# Side-chain swaps in a minibinder against a response regulator receiver domain

The target is the receiver domain of a two-component response regulator from Bacteroidota.

Target sequence: MELQDFKQLRVWIIDDDLVSLFAARYGIEQLGKPYTVLDFDSAEVALKILHDSLEGAEELPDIILLDLVMPKMDGWEFLEKFEELPMHVKKTDIYILSAFLSTKERQRAKQHSEVKGYFDKPISKRALGRIFGEKENAI

Starting minibinder: QRERERGREKEDLKRFLEYFKDYFTEEEVRKLRDFIAGMGDDEELSEEKIEELASKFPPYRAYFFYRFLERMRERRRRRR

Co-folded model of the target and the binder:
Amino acid sequence: MELQDFKQLRVWIIDDDLVSLFAARYGIEQLGKPYTVLDFDSAEVALKILHDSLEGAEELPDIILLDLVMPKMDGWEFLEKFEELPMHVKKTDIYILSAFLSTKERQRAKQHSEVKGYFDKPISKRALGRIFGEKENAI
Amino acid sequence: QRERERGREKEDLKRFLEYFKDYFTEEEVRKLRDFIAGMGDDEELSEEKIEELASKFPPYRAYFFYRFLERMRERRRRRR
């Protein structure tokens, strides 16, 4: 029972910026947990794979790290499309990453119940600790 | 859209270096900066140049740097 809670946490990173993707993956790897990490440089591709994965609930992400500013489909449009999916089988928590997050954007994010937090880019070790439930003893 | 700088390998390397500069020695940072400065604005690194650049570092840092360079190559292949 307890071993399975550590085994299958699936994390997706959606960000068109290669350095941001690499930095987030590297930071998650440094947590030393057996997480599965997929990164996507296109919101459209990520959404298509979500669509294709609906029958296999174990393939769906537990956590999405989502950038807001991306070409073609941005993070807000991704959120809207994500909410249209029949994902009642698994609850996915979304964390928004942004180089700059205005007060208006914070308020908009709160209208999406699956969005559990928002952090500046580049994502810090402290932010990752909060996302993945590690107690950092905030100082 | 005018996001060409976000997809350019030279700019990706500049941002990689700024993010991870504390992972490298001052001499290694200088070598990376010199290499990047010599790149053309739209240059795509050849496999030969990638191997040459990676060979300038100790194996564990070369491996770390190589992982980033492979991500650049994978993105390039998908955008063809």
């Amino acid at each position: 029972m307890e071993l399975q809670d550590f085994k299958q946490l699936r994390v997706w990173i959606i960000d068109d910026d290669l350095v941001s993707l690499f930095a987030a993956r590297y930071g998650i790897e440094q947590l030393g947990k057996p997480y599965t990490v997929l990164d996507f440089d296109s919101a459209e591709v990520a959404l298509k794979i979500l669509h294709d994965s609906l029958e296999g609930a174990e393939e769906l992400p537990d956590i999405i790290l989502l950038d807001l500013v991306m070409p073609k489909m941005d993070g807000w449009e991704f959120l809207e499309k994500f909410e249209e999916l029949p994902m009642h089988v698994k609850k996915t928590d979304i964390y928004i990453l942004s180089a700059f997050l205005s007060t208006k954007e914070r308020q908009r994010a709160k209208q999406h119940s699956e969005v559990k937090g928002y952090f500046d880019k580049p994502i810090s070790k402290r932010a990752l600790g909060r996302i993945f439930g590690e107690k950092e003893n905030a100082i | 859209q005018r996001e060409r700088e976000r997809g350019r390998e030279k700019e990706d390397l500049k941002r990689f270096l700024e993010y991870f500069k504390d992972y490298f020695t001052e001499e290694e940072v200088r070598k990376l900066r010199d290499f990047i400065a010599g790149m053309g604005d739209d240059e795509e690194l050849s496999e030969e140049k990638i191997e040459e650049l990676a060979s300038k570092f100790p194996p564990y840092r070369a491996y770390f740097f190589y992982r980033f360079l492979e991500r650049m190559r994978e993105r390039r292949r998908r955008r063809r």

All structures and effects on binding described here are computed, and none has been tested by experiment.

## Y19E+A54L

The mutant Y19E+A54L ranks far lower than the starting design, our initial reference. Binder Y19, on helix 1, lies against target V19, A23 and P122, while binder A54, on helix 3, has no stable contact. The model cannot place the mutant reliably. A carboxylate probably suits that nonpolar patch poorly, though the two swaps are not separated.

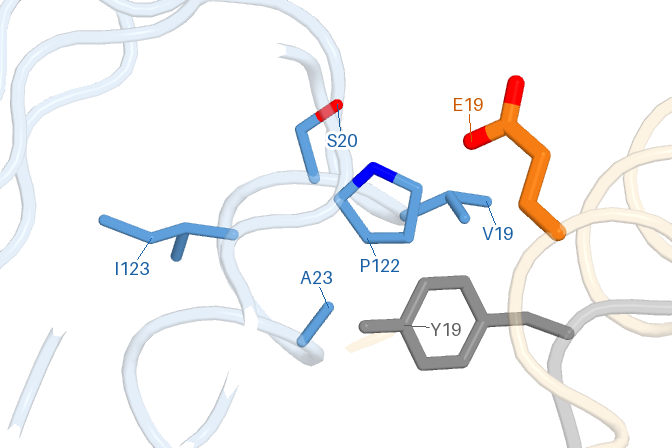
Y19E near target V19, S20, A23, P122 and I123, with the old side chain gray, the new one orange and target residues blue. These views use one predicted model apiece and draw its polar contacts as dashes; the text goes by what most predictions agree on, which may be fewer bonds.

## Y19W

Y19W is predicted to be very harmful. Tryptophan keeps an aromatic ring where tyrosine meets target V19, A23 and P122, yet no dependable complex emerges. The indole may be too bulky for this spot, or the tyrosine hydroxyl may matter.

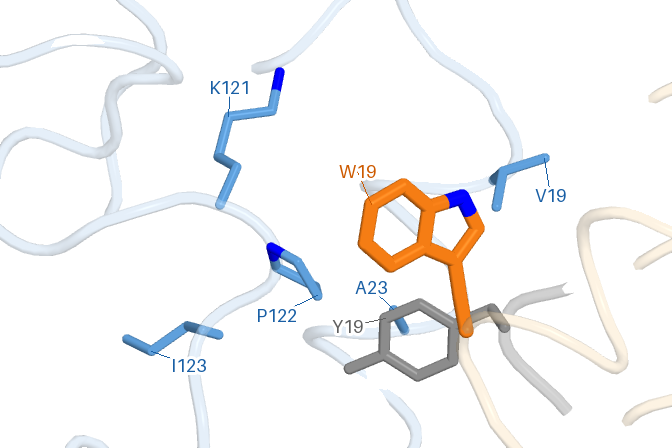
Y19W beside target V19, A23, K121, P122 and I123.

## R71Y+M72E

With R71Y+M72E, both on helix 4, the design is much less likely to bind, by the model. In the reference, binder R71 forms a salt bridge with target D39 and binder M72 touches target L18; the mutant's placement is uncertain. Putting an acid against a leucine, on a surface already rich in aspartates, is a plausible cost, but either swap could be responsible.

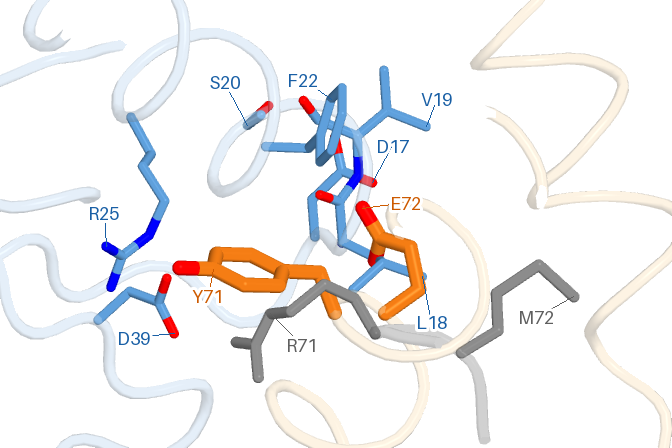
R71Y+M72E laid onto the earlier design's pose, with target D17, L18, V19, S20, F22, R25 and D39.

## F20Y

F20Y ranks lower than the reference. Binder F20, on helix 1, rests against target F22 and A23, and with tyrosine there the docking becomes unreliable. Neither target side chain can form a hydrogen bond, so the added hydroxyl may lose water without gaining a partner.

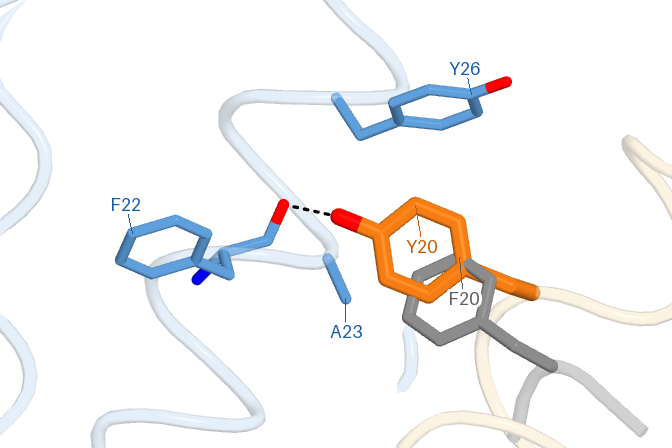
F20Y with target F22, A23 and Y26.

## M72L

M72L is predicted to be helpful, and this mutant becomes the reference. Leucine contacts target L18 just as methionine does, while binder F16 loses its contact with target F22. That alone does not explain the gain, although a less flexible hydrophobic side chain may settle against target L18 at a smaller entropic cost.

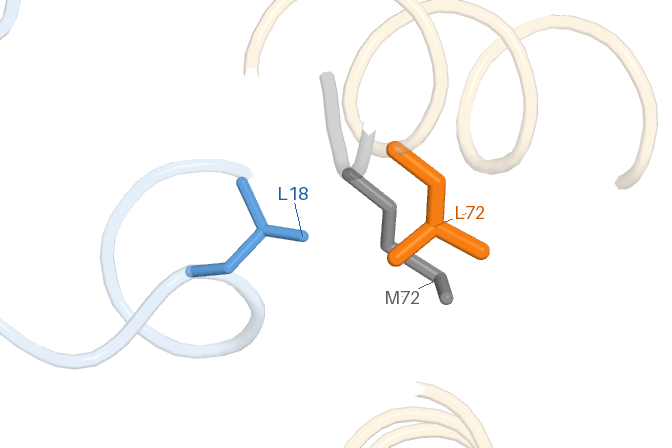
M72L next to target L18.

## F16L+F64L

The pair F16L+F64L ranks far below the new reference. Before the swaps, binder F16 on helix 1 touches target V19, and binder F64 on helix 4 sits against target F22 and Y26. Afterward, the model finds no convincing arrangement. Leucines may fail to fill the space of the two rings, though we cannot divide the loss between them.

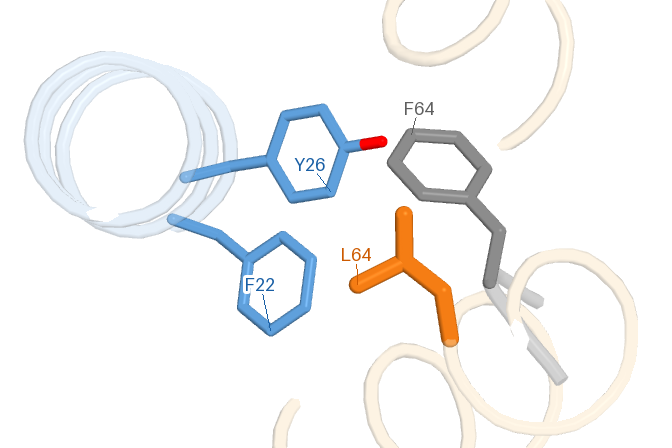
F64L with target F22 and Y26.

## R67I

By the model, R67I makes binding much less likely. Binder R67, on helix 4, leans on target F22 and pairs its charge with target E29. Isoleucine is shorter and neutral, and the mutant has no well-defined position on the target, which suggests that arginine's reach and salt bridge matter here.

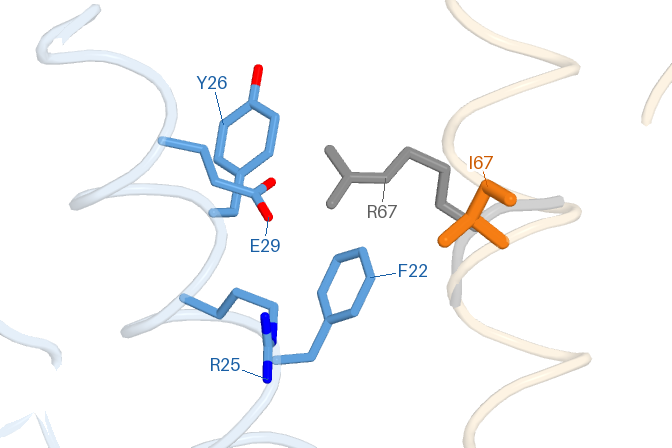
R67I among target F22, R25, Y26 and E29.

## F16Y

The swap F16Y is predicted to do substantial harm. The reference phenylalanine contacts target V19, whereas the tyrosine mutant docks too uncertainly for its contacts to be read. A tight, nonpolar environment with little room for a hydroxyl would account for this.

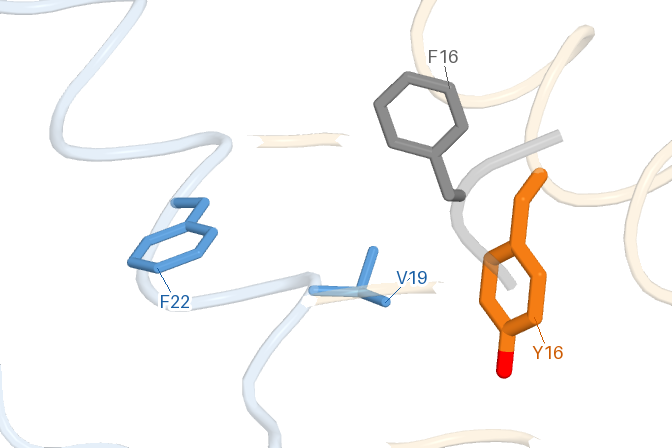
F16Y beside target V19 and F22.

## F16V

F16V ranks lower, so phenylalanine stays. Valine still touches target V19, but the surroundings adjust: binder F20 gains target Y26, and binder Y19 loses a hydrogen bond to target S20. Two like-charge approaches also disappear, binder D12 to target D17 and binder R71 to target R25, without rescuing the mutant. The small side chain perhaps supports the neighboring interface less well than the ring.

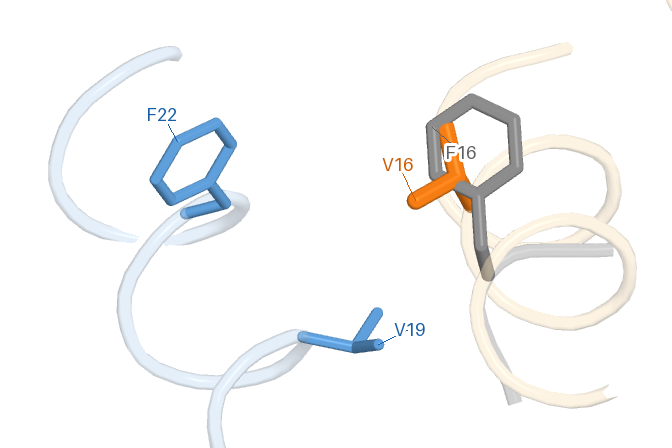
F16V beside target V19 and F22.

## E9D

E9D leaves the design less likely to bind, by the model. Neither acid at this helix 1 position keeps a contact with the target, and the one difference elsewhere is that binder F16 regains target F22. The contacts do not explain the drop.

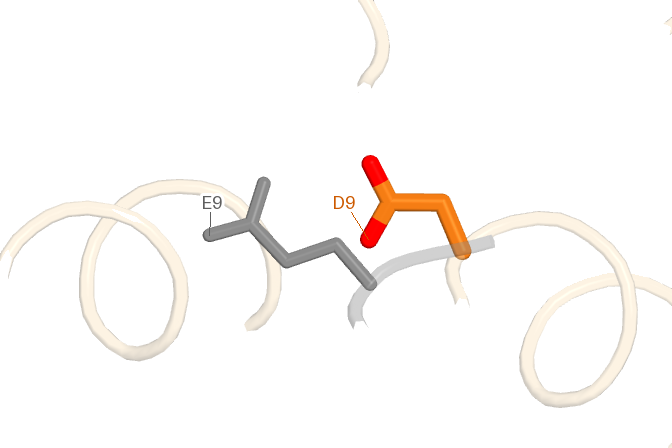
E9D, with no target residue close enough to be drawn.

## F64Y

F64Y ranks far lower than the reference. Binder F64 lies against the rings of target F22 and Y26, and adding a single hydroxyl leaves the model unsure of the complex. Being aromatic is apparently not enough: the site seems to need phenylalanine's size and nonpolar tip.

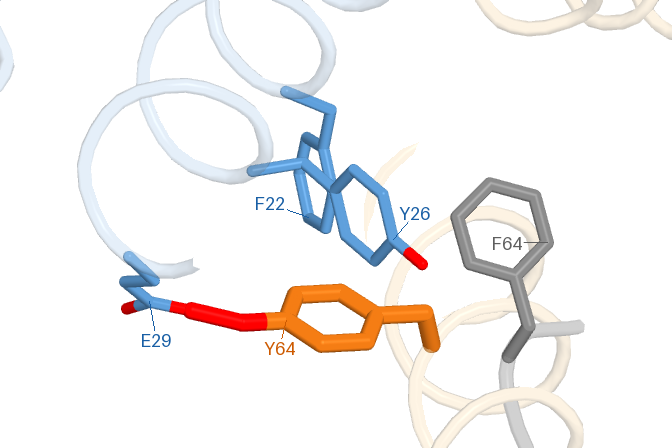
F64Y with target F22, Y26 and E29.

## E70R+L72M

Together, E70R+L72M are predicted to be harmful. Binder position 70, on helix 4, has no lasting target contact with either charge, and the restored methionine still meets target L18. Binder F16 and F20 gain target F22 and Y26, respectively, but binder Y19 loses target V19 and its hydrogen bond to target S20. Undoing the helpful M72L could be enough to explain this, leaving the effect of E70R unknown.

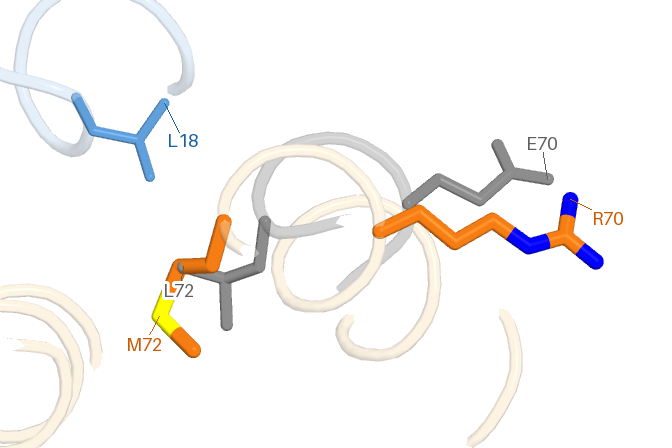
E70R+L72M, shown with target L18.

## R6M+F64G

The model makes R6M+F64G far less likely to bind. Binder R6 sits in a loop without a regular target partner, whereas glycine at 64 removes the whole ring that meets target F22 and Y26 and may also loosen helix 4. No trustworthy complex results. F64G is the likelier cause, although it is not tested alone.

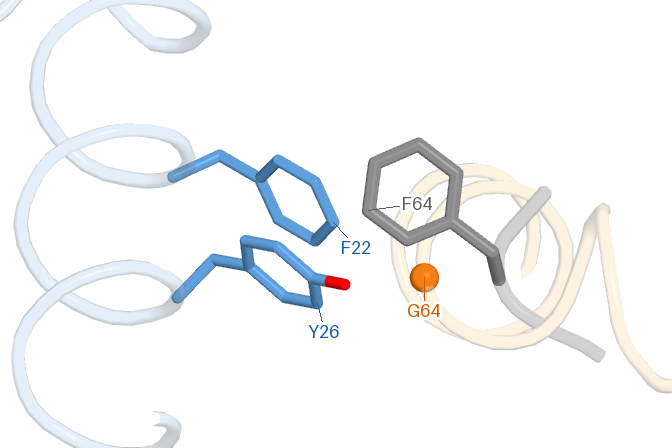
F64G laid onto the earlier design's pose, with target F22 and Y26.

## K56R+R71F

K56R+R71F ranks higher, and both swaps join L72 in the reference. Binder position 56, on helix 3, has no persistent target contact before or after. Binder R71 touches target L18 and bridges to target D39, but also sits near the positive charge of target R25. Phenylalanine instead lies against target L21, F22 and D39.

Elsewhere, binder F20 and Y23 pick up target Y26 and K125, respectively, binder R75 nears target R25, and the close approach of binder D12 to target D17 is lost. Trading mixed electrostatics for nonpolar contact at 71 probably drives the gain, but K56R may contribute.

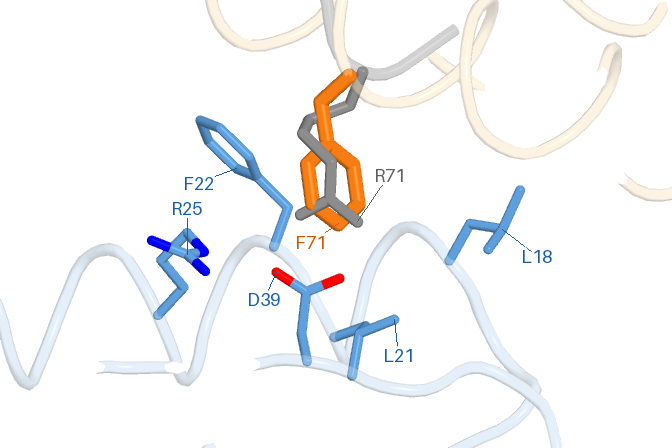
R71F among target L18, L21, F22, R25 and D39.

## L72Y

L72Y makes binding more likely, by the model, and is carried forward. Tyrosine keeps the contact with target L18, and its broad ring may cover that leucine better. Helix 1 contacts also change: binder D12 gains target V19 and again nears target D17, binder R15 rests against that same aspartate, and binder F20 and Y23 let go of target Y26 and K125. With such mixed changes, the reason remains tentative.

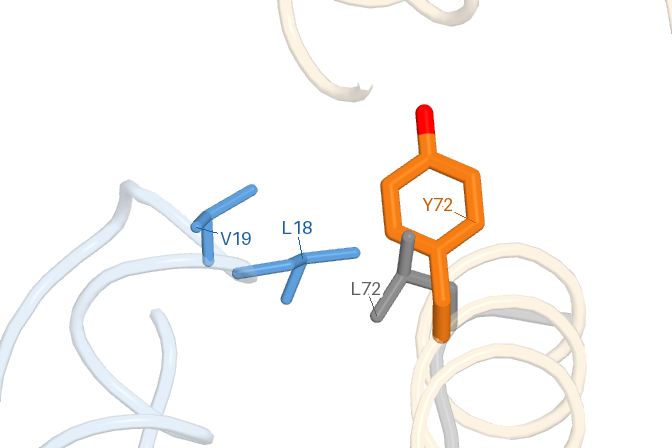
L72Y next to target L18 and V19.

## F16L+R75I

F16L+R75I is predicted to be strongly harmful. Binder F16 only grazes target V19 and F22 in the reference, and leucine contacts that valine. Binder R75 touches target L18 and, though close to target R25, forms a salt bridge with target D39; isoleucine instead meets target L18, V19 and F22.

The binder shifts, bringing its F20 and R67 onto target Y26 and its Y23 onto target Q30, while its D12 and R15 lose contacts around target D17 and V19. The missing salt bridge may matter, but every mutant that replaces binder F16 ranks lower, so R75I cannot take the blame alone.

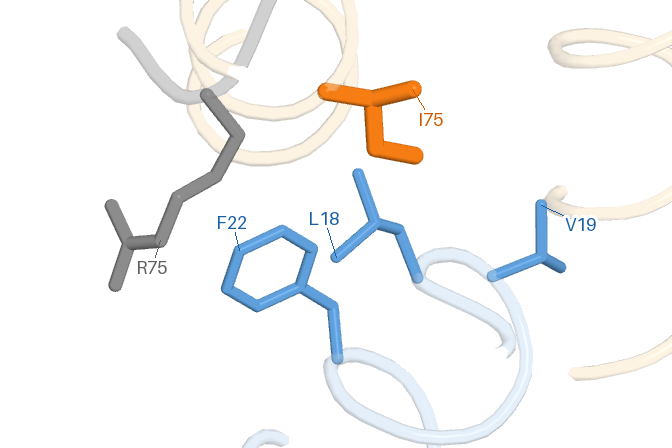
R75I with the old binder laid onto the new pose, near target L18, V19 and F22.

## D12R

D12R ranks far below the reference. Binder D12, on helix 1, touches target V19 and sits close to target D17, so reversing its charge might seem attractive, yet the mutant cannot be docked with any certainty. Arginine may crowd the site or repel binder R15, one turn away and already paired with target D17.

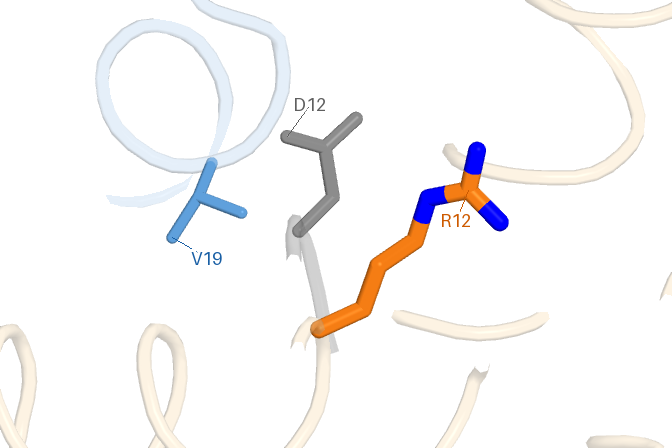
D12R next to target V19.

## The final design and what the target favors

The best design carries K56R+R71F+M72Y relative to the start. It ranks far higher than the starting design, and its interface is predicted with confidence.

Final sequence: QRERERGREKEDLKRFLEYFKDYFTEEEVRKLRDFIAGMGDDEELSEEKIEELASRFPPYRAYFFYRFLEFYRERRRRRR

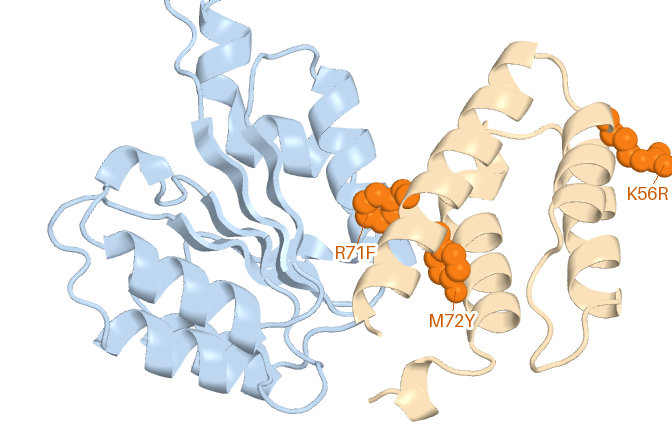
The whole final complex, with the target pale blue, the binder pale orange and the side chains of K56R+R71F+M72Y as orange spheres.

The predictions favor an aromatic face, built from binder helices 1 and 4, over the target's helical stretch from L18 to Y26. Phenylalanines at binder positions 20, 64, 68 and 71 surround target F22, with binder F16 best retained despite its light contact. Binder Y19 fits against target V19 and P122 and hydrogen-bonds to target S20. At binder position 72, facing target L18, tyrosine is preferred to leucine, and leucine to methionine.

Around this core, the modeled complex pairs binder R15, R67, R75 and R79 with target D17, E29, D39 and D41, respectively. Long, positive side chains seem to suit these spots, though only R67 is probed alone.

On the binder, the predictions argue against hydroxyls at 16, 20 and 64, valine at 16, tryptophan at 19, isoleucine at 67, arginine at 12 and aspartate at 9. Acids at 19 or 72 and small side chains at 64 also look unfavorable, on the weaker evidence of double mutants.